Substitutions in a minibinder against a Sediminispirochaeta response regulator

The target was a response regulator receiver protein from Sediminispirochaeta.

Target sequence: MSTILVIDDNDSYRAMLTMFLTEKEFMVIQADNGKSGWKLLHNQKPNLVILDIVMPDQEGIETLIQLRKEYPRLPVIAISGGGKIGPDNYLKLAKAFGADETFEKPVSNTVLLSAIRTLLEP

Starting minibinder sequence: QELNKENAFVVILLINILRRISVDVDRERLERIKRQLEEAEDNGDLLDAVEDFIDYLEEALKKGEDPDLSRPILKIAREVEREVEEEMQ

Backbone model:
Amino acid sequence: MSTILVIDDNDSYRAMLTMFLTEKEFMVIQADNGKSGWKLLHNQKPNLVILDIVMPDQEGIETLIQLRKEYPRLPVIAISGGGKIGPDNYLKLAKAFGADETFEKPVSNTVLLSAIRTLLEP
Amino acid sequence: QELNKENAFVVILLINILRRISVDVDRERLERIKRQLEEAEDNGDLLDAVEDFIDYLEEALKKGEDPDLSRPILKIAREVEREVEEEMQ
Repeated sequence: MSTILVIDDNDSYRAMLTMFLTEKEFMVIQADNGKSGWKLLHNQKPNLVILDIVMPDQEGIETLIQLRKEYPRLPVIAISGGGKIGPDNYLKLAKAFGADETFEKPVSNTVLLSAIRTLLEP
Repeated sequence: QELNKENAFVVILLINILRRISVDVDRERLERIKRQLEEAEDNGDLLDAVEDFIDYLEEALKKGEDPDLSRPILKIAREVEREVEEEMQ
């Protein structure tokens, strides 16, 4: 059974992802900011991270950079809504800093599940 | 000609990331570049600031300062430079 860490400051969207992924029989751990997400990552060692890039004070991009540095093999799916530079620019930044997949919010459940299963393959 | 506001904000964000994460930053120089971006009125002003930021990053890389951070930032900064130059033509 694979464990997925969801880091997203939007309570409703985070809950919806958690419900969906739990229904698909993943173990889901949640964080609403980069700092608590980082702590859970160290303590729980998830198999994949879904990370909201658009969090306050560049926290999403900073978390991605630190994650790639310390856990270079851990798959990361970056998701982005709006924001000052628009979702396309946030997704380009996420890809440049090493996200394995990038999606604009809201991401289709089918597309997200397919990406998760692909990235979890040995 | 016209100021590409999204690209100006991208570069400001990259400067903020450097200031928060990098150990070896020239904070005053980065702040001056950030002010150039904030005060830019057209793509000429933007291009000047982006070129100053590229120079900063190239110098940092020559000194071996945070290459895993500076190298991808430099790549993005050069992409912004190309986009702004194309818009001015």

All structures and binding effects described here were predicted by computation, and none was measured.

Round 1 made I73K+I76T in helix 4 of the binder. Both isoleucines rested against target F97, and I76 also touched target L93 and A96. Predicted binding was greatly reduced, so the starting design remained the parent sequence, the best design so far and the basis for the next round. The variant could not be placed reliably on the target. A charged lysine and a small, polar threonine probably suited this hydrophobic patch poorly, though their effects could not be separated.

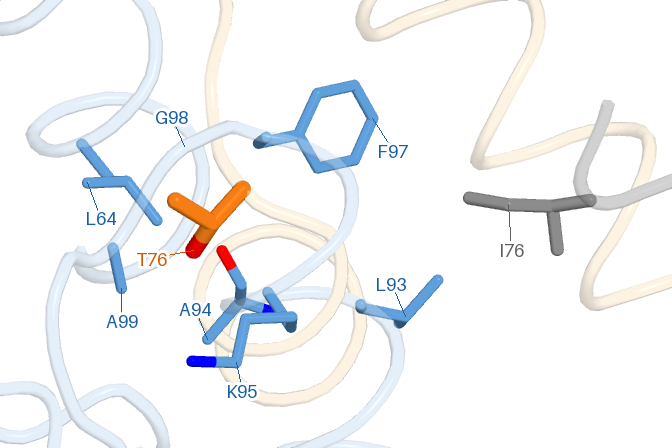
I76T near target L93 and F97, with the variant laid onto the parent sequence's pose, the old side chain in gray, the new one in orange and target residues in blue. Throughout, dashed lines are the polar contacts of just the one model drawn; the discussion ignores those that don't recur across predictions.

Round 2 tried V10Y+L13D in helix 1, where binder V10 lay against target I85 and N89, and binder L13 against target Q58, Y90 and L93. The pair sharply reduced predicted binding and was discarded. No dependable model of the complex emerged. Burying an aspartate among largely nonpolar side chains is usually costly, and the bulky tyrosine may also have crowded its site.

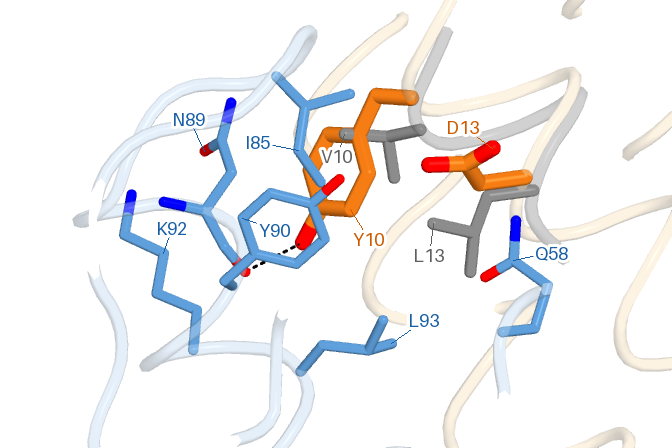
V10Y and L13D with target Q58, I85, N89, Y90 and L93.

In round 3, F9W enlarged a binder aromatic residue that leaned on target K84. Predicted binding was essentially unchanged, and the parent sequence was kept. Tryptophan met the same lysine, while binder L13 lost its contact with target L93. The larger ring apparently had little more to offer here.

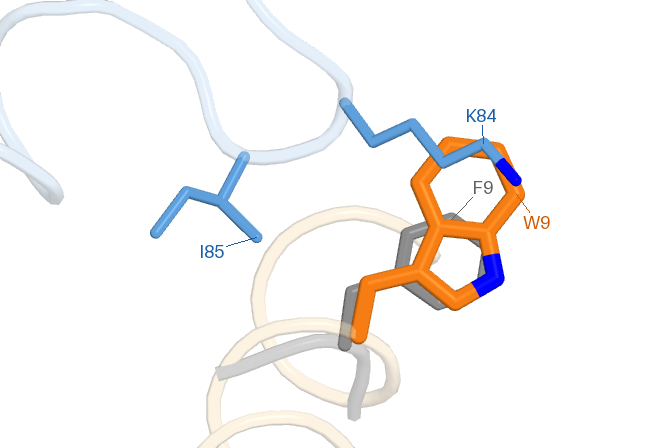
F9W beside target K84 and I85.

Round 4 made the single substitution I73A, shortening a binder side chain that pressed against target F97. This improved predicted binding, and the variant became the parent sequence. Alanine only grazed F97, but binder L14 now reached target L93, and binder P72 reached target A96. Removing bulk may have let the neighboring residues settle closer to the target, trading one contact for a better fit around it.

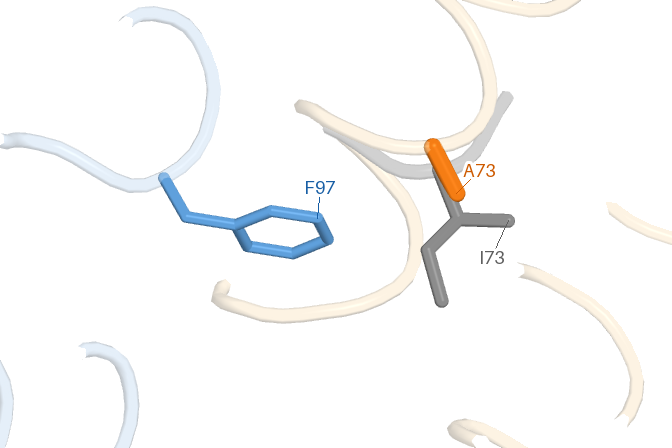
I73A next to target F97.

Round 5 introduced L14K at a binder leucine that sat against target L93 and F97. Predicted binding was strongly reduced, and leucine was retained. The variant had no trustworthy bound arrangement. The likely cause was that lysine would have to shed water to lie against these nonpolar side chains, neither of which could compensate its charge.

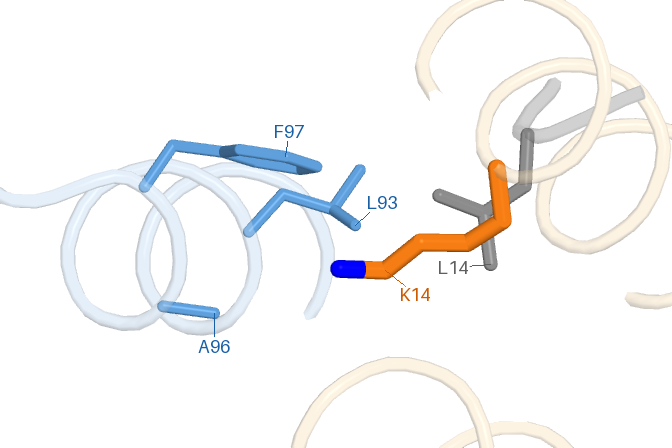
L14K with target L93, A96 and F97.

Round 6 combined R20Y+D68Q. Binder R20 formed a salt bridge with target E62 and a hydrogen bond to the backbone of target D57, whereas binder D68 only brushed target F97. A large reduction in predicted binding followed, and neither substitution was kept. Tyrosine made neither polar interaction and hardly reached E62, while glutamine stayed at the fringe of F97. Loss of the arginine's interactions was the more plausible explanation, although it was not tested alone.

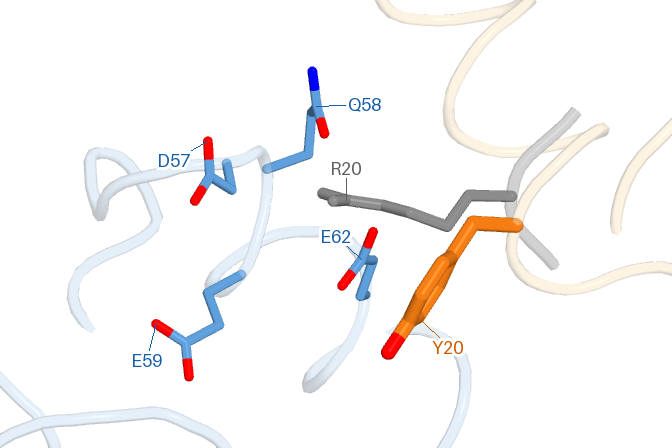
R20Y near target D57, Q58, E59 and E62.

In round 7 the substitutions were N16Y+R20Y. Binder N16 had only a glancing contact with target Q58, and binder R20 engaged target D57 and E62 as before. Predicted binding was again greatly reduced, leaving the parent sequence in place. The new Y16 lay against Q58 and hydrogen bonded to E62, but Y20 scarcely touched that glutamate. The added contacts seemingly could not make up for a lost charge pair and backbone hydrogen bond.

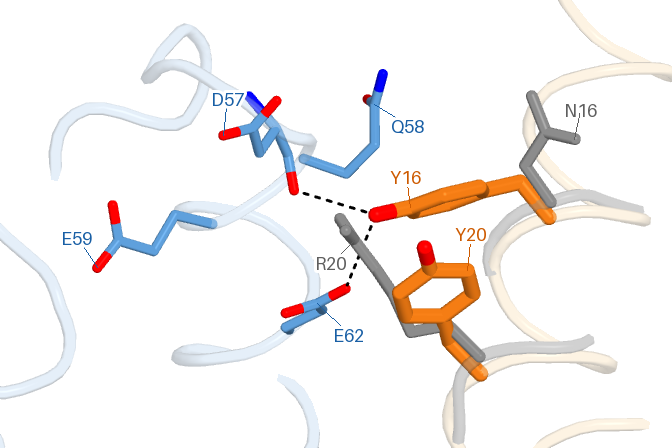
N16Y and R20Y with target D57, Q58, E59 and E62.

Round 8 tested F9M+L69I. In the model of the current parent sequence, binder F9 contacted target I85 and binder L69 contacted target I65. Predicted binding improved, and both substitutions were carried forward. Methionine only skimmed I85, and isoleucine kept the contact with I65. These contacts did not explain the gain, and neither substitution could be credited separately.

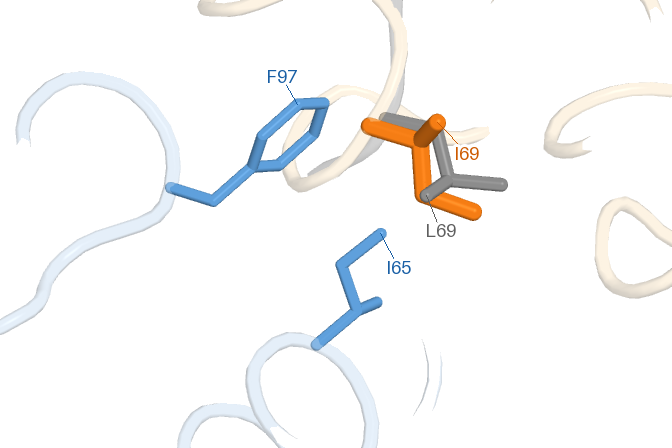
L69I with target I65 and F97.

Round 9 paired L13F+P72G. Binder L13 touched target Q58 and Y90, and binder P72 nestled against target A96 and F97. Together the substitutions reduced predicted binding, so they were dropped. Phenylalanine kept the leucine's partners and added target I61, I85 and L93, but glycine nearly lost touch with A96 and F97. Losing the proline ring, and putting a flexible glycine into a helix, may have outweighed the broader contact at position 13.

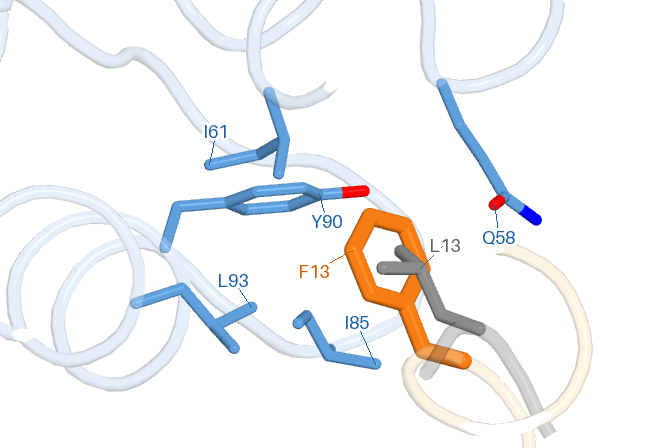
L13F among target Q58, I61, I85, Y90 and L93.

Round 10 made M9L+L13F+V80I. Binder M9 lightly touched target I85, L13 lay against target Q58 and Y90, and V80 had no consistent partner on the target. With predicted binding about unchanged, the parent sequence stayed. F13 fitted against target I61, Y90 and L93, L9 grazed target K84 and I85, and I80 still made no lasting contact. Elsewhere, binder I76 lost its contact with target K92, so small gains and losses may have cancelled.

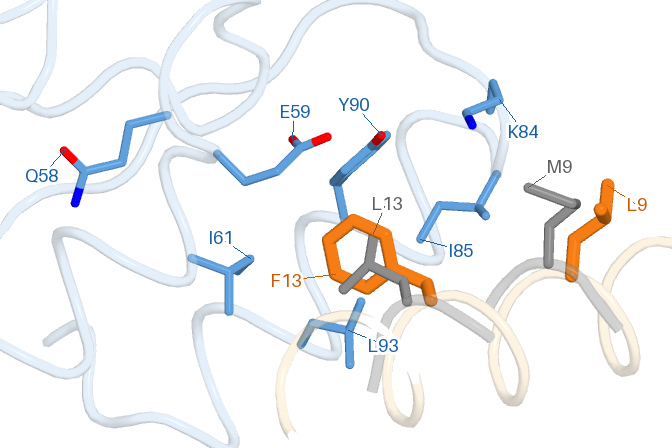
M9L and L13F with target I61, K84, I85, Y90 and L93.

Round 11 brought together L13F+I21M+K75Q. Binder L13 contacted target Q58 and Y90, I21 rested on target E62 and I65, and K75 had no stable contact with the target. The result was improved predicted binding, and all three entered the parent sequence. F13 again met target I61, Y90 and L93, M21 kept the isoleucine's partners, and Q75 just reached target A96. The aromatic ring plausibly filled its hydrophobic site more fully. However, L13F had now accompanied reduced, unchanged and improved predicted binding, so the gain could be assigned only to the combination.

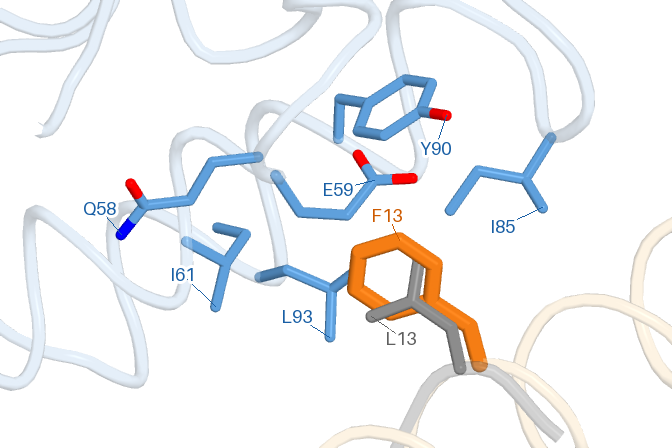
L13F with target I61, Y90, L93 and nearby residues.

Round 12 applied L14F+P72H+A73V to the binder residues around target F97. L14 and P72 both lay against that ring, also touching target L93 and A96 respectively, while A73 made only faint contact with it. Predicted binding was severely reduced, and the variant was set aside. Its position on the target could not be modelled with confidence. All three replacements were larger than the residues they displaced, which suggested overcrowding around F97.

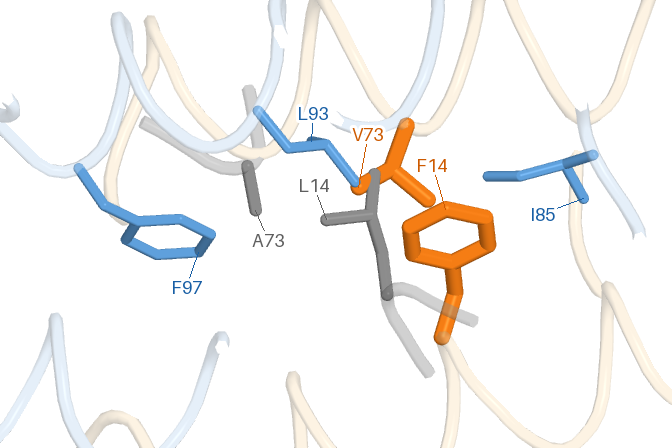
L14F and A73V near target I85, L93 and F97.

In round 13, V10T+E65Q changed a binder valine that touched target I85 and N89, along with a binder loop glutamate that had no regular target contact. This left predicted binding roughly unchanged, and neither was adopted. Threonine exchanged the valine's packing for a hydrogen bond to N89, and the loop residue remained uninvolved. Because threonine and valine are similar in shape, the polar contact may have been an even trade.

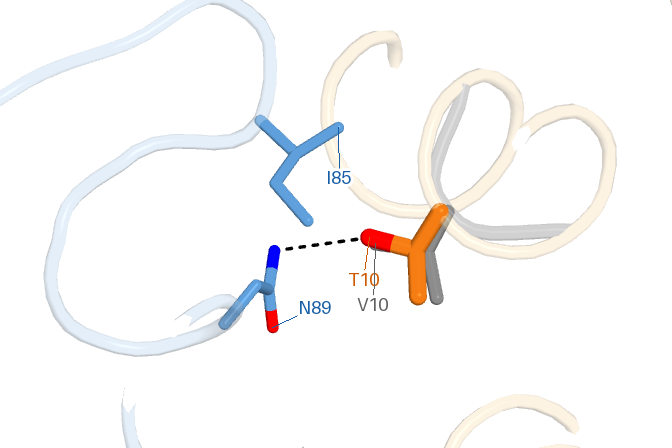
V10T beside target I85 and N89.

Round 14 tried R20Y+I69L+E79M. Binder R20 lay along target E62 and formed a salt bridge with it, I69 contacted target I65, and E79 brushed target K92. Predicted binding was reduced by a wide margin, so the parent sequence stood. Y20 had only slight contact with target Q58, L69 still met I65, and M79 settled against K92. The missing salt bridge was again the leading suspect, although reversing the L69I substitution from round 8 could have contributed.

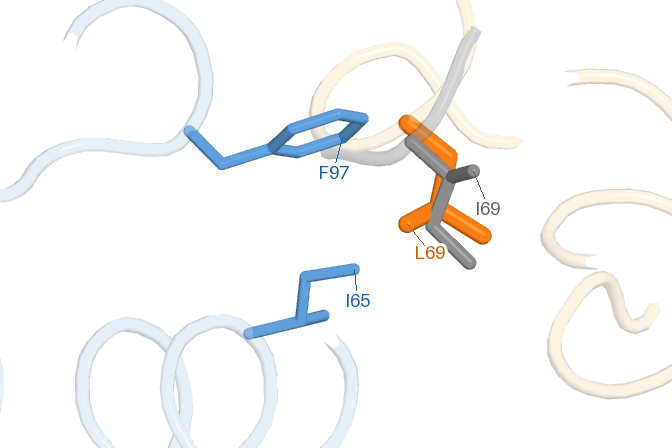
I69L with target I65 and F97.

Round 15 made A73V+E79R at two binder positions with only marginal contacts, A73 to target F97 and E79 to target K92. The combination greatly reduced predicted binding and was not kept. Valine gained no firmer contact with F97, and binder L14 lost its contacts with target L93 and F97. Arginine, meanwhile, brought a positive charge close to K92. Extra bulk at position 73 may have pushed the surfaces apart, consistent with round 4, and charge repulsion may have added to the cost.

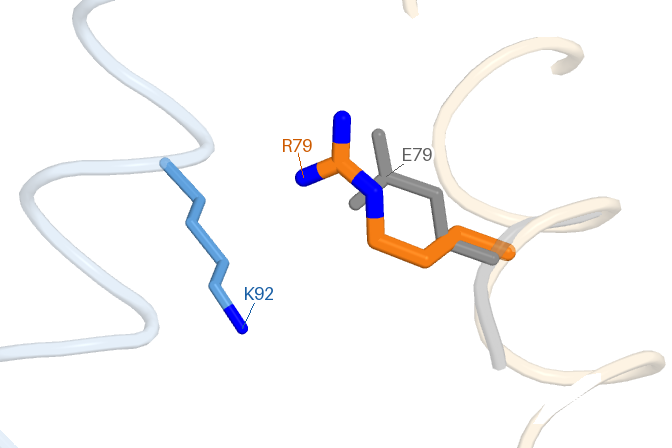
E79R next to target K92.

Round 16 tested M9L+E28K+V80I. Binder M9 now leaned on target K84, while binder E28, in helix 2, and V80 had no persistent target contacts. Predicted binding came out nearly unchanged, and the parent sequence was retained. Leucine lightly touched target K84 and I85, and the other two residues found no steady partner. These positions were probably too peripheral for such changes to matter much.

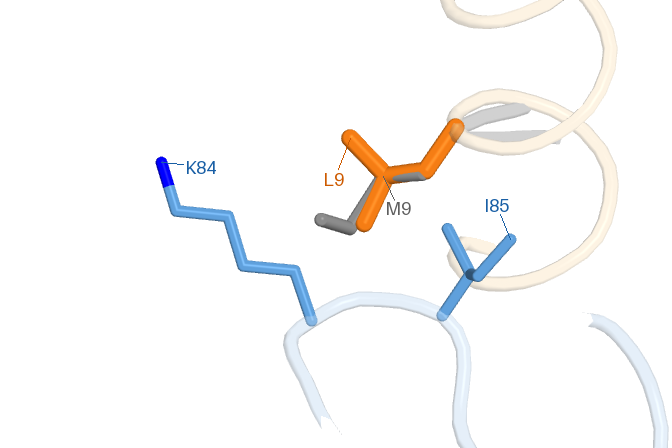
M9L beside target K84 and I85.

Round 17 introduced M21Q+I69E. Both original binder residues rested on target I65, and M21 also touched target E62. Predicted binding was reduced, and the pair was rejected. Glutamine kept the contact with E62 but lost I65, while binder E69 still touched I65 and formed a salt bridge with target K69. The new charge pair apparently did not repay the loss of hydrophobic cover around I65.

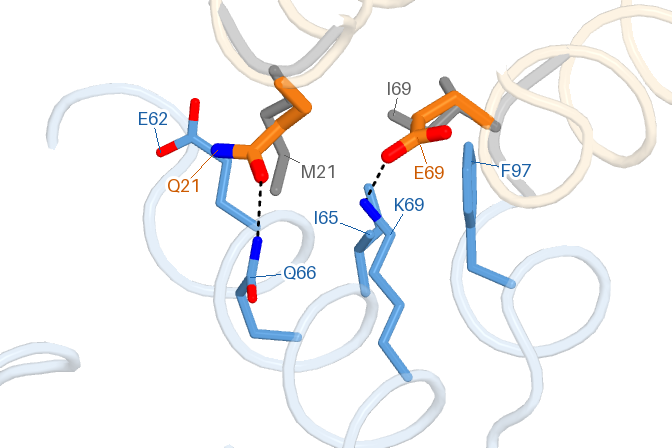
M21Q and I69E with target E62, I65, Q66, K69 and F97.

The best design overall was the parent sequence established in round 11, which carried F9M+L13F+I21M+L69I+I73A+K75Q. Its predicted binding was greatly improved over the starting design, and its interface was modelled with confidence.

Final minibinder sequence: QELNKENAMVVIFLINILRRMSVDVDRERLERIKRQLEEAEDNGDLLDAVEDFIDYLEEALKKGEDPDISRPALQIAREVEREVEEEMQ

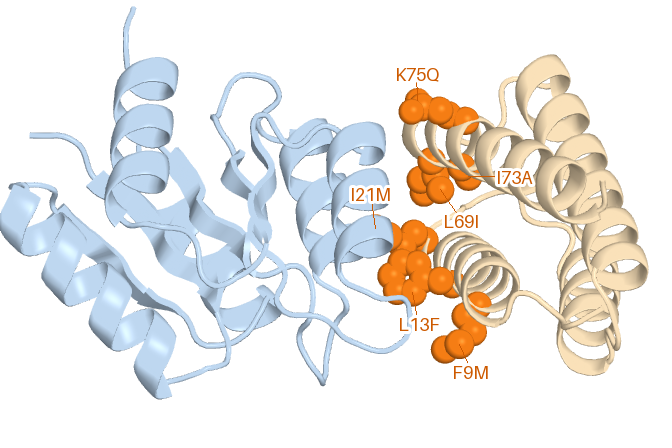
The whole final complex, with the target in pale blue, the binder in pale orange and the side chains that differ from the start as orange spheres.

Against this target, the predictions favored a closely fitted hydrophobic face built from binder helices 1 and 4. On helix 1, F13 met target I61, Y90 and L93, L14 covered target L93 and F97, and I17 touched target I61. On helix 4, P72 lay against target A96 and F97, and I76 against target K92, L93 and A96. Binder M21 and I69 gave target I65 nonpolar partners. Position 73 did best with a small side chain, and alanine there was the only substitution shown to improve predicted binding on its own.

Around that face, the favored design offered complementary charges, with binder R20 pairing with target E62 and binder E83, which was never varied, with target K92. Binder position 9 tolerated several hydrophobic side chains, and position 10 accepted valine or threonine. The predictions disfavored lysine at binder position 14 and, on the evidence of combined substitutions, charged or polar residues at 13, 73 and 76 or at 21 and 69 together. They also went against variants that added bulk around target F97, replaced binder P72 with glycine, exchanged binder R20 for tyrosine, or placed a positive charge beside target K92.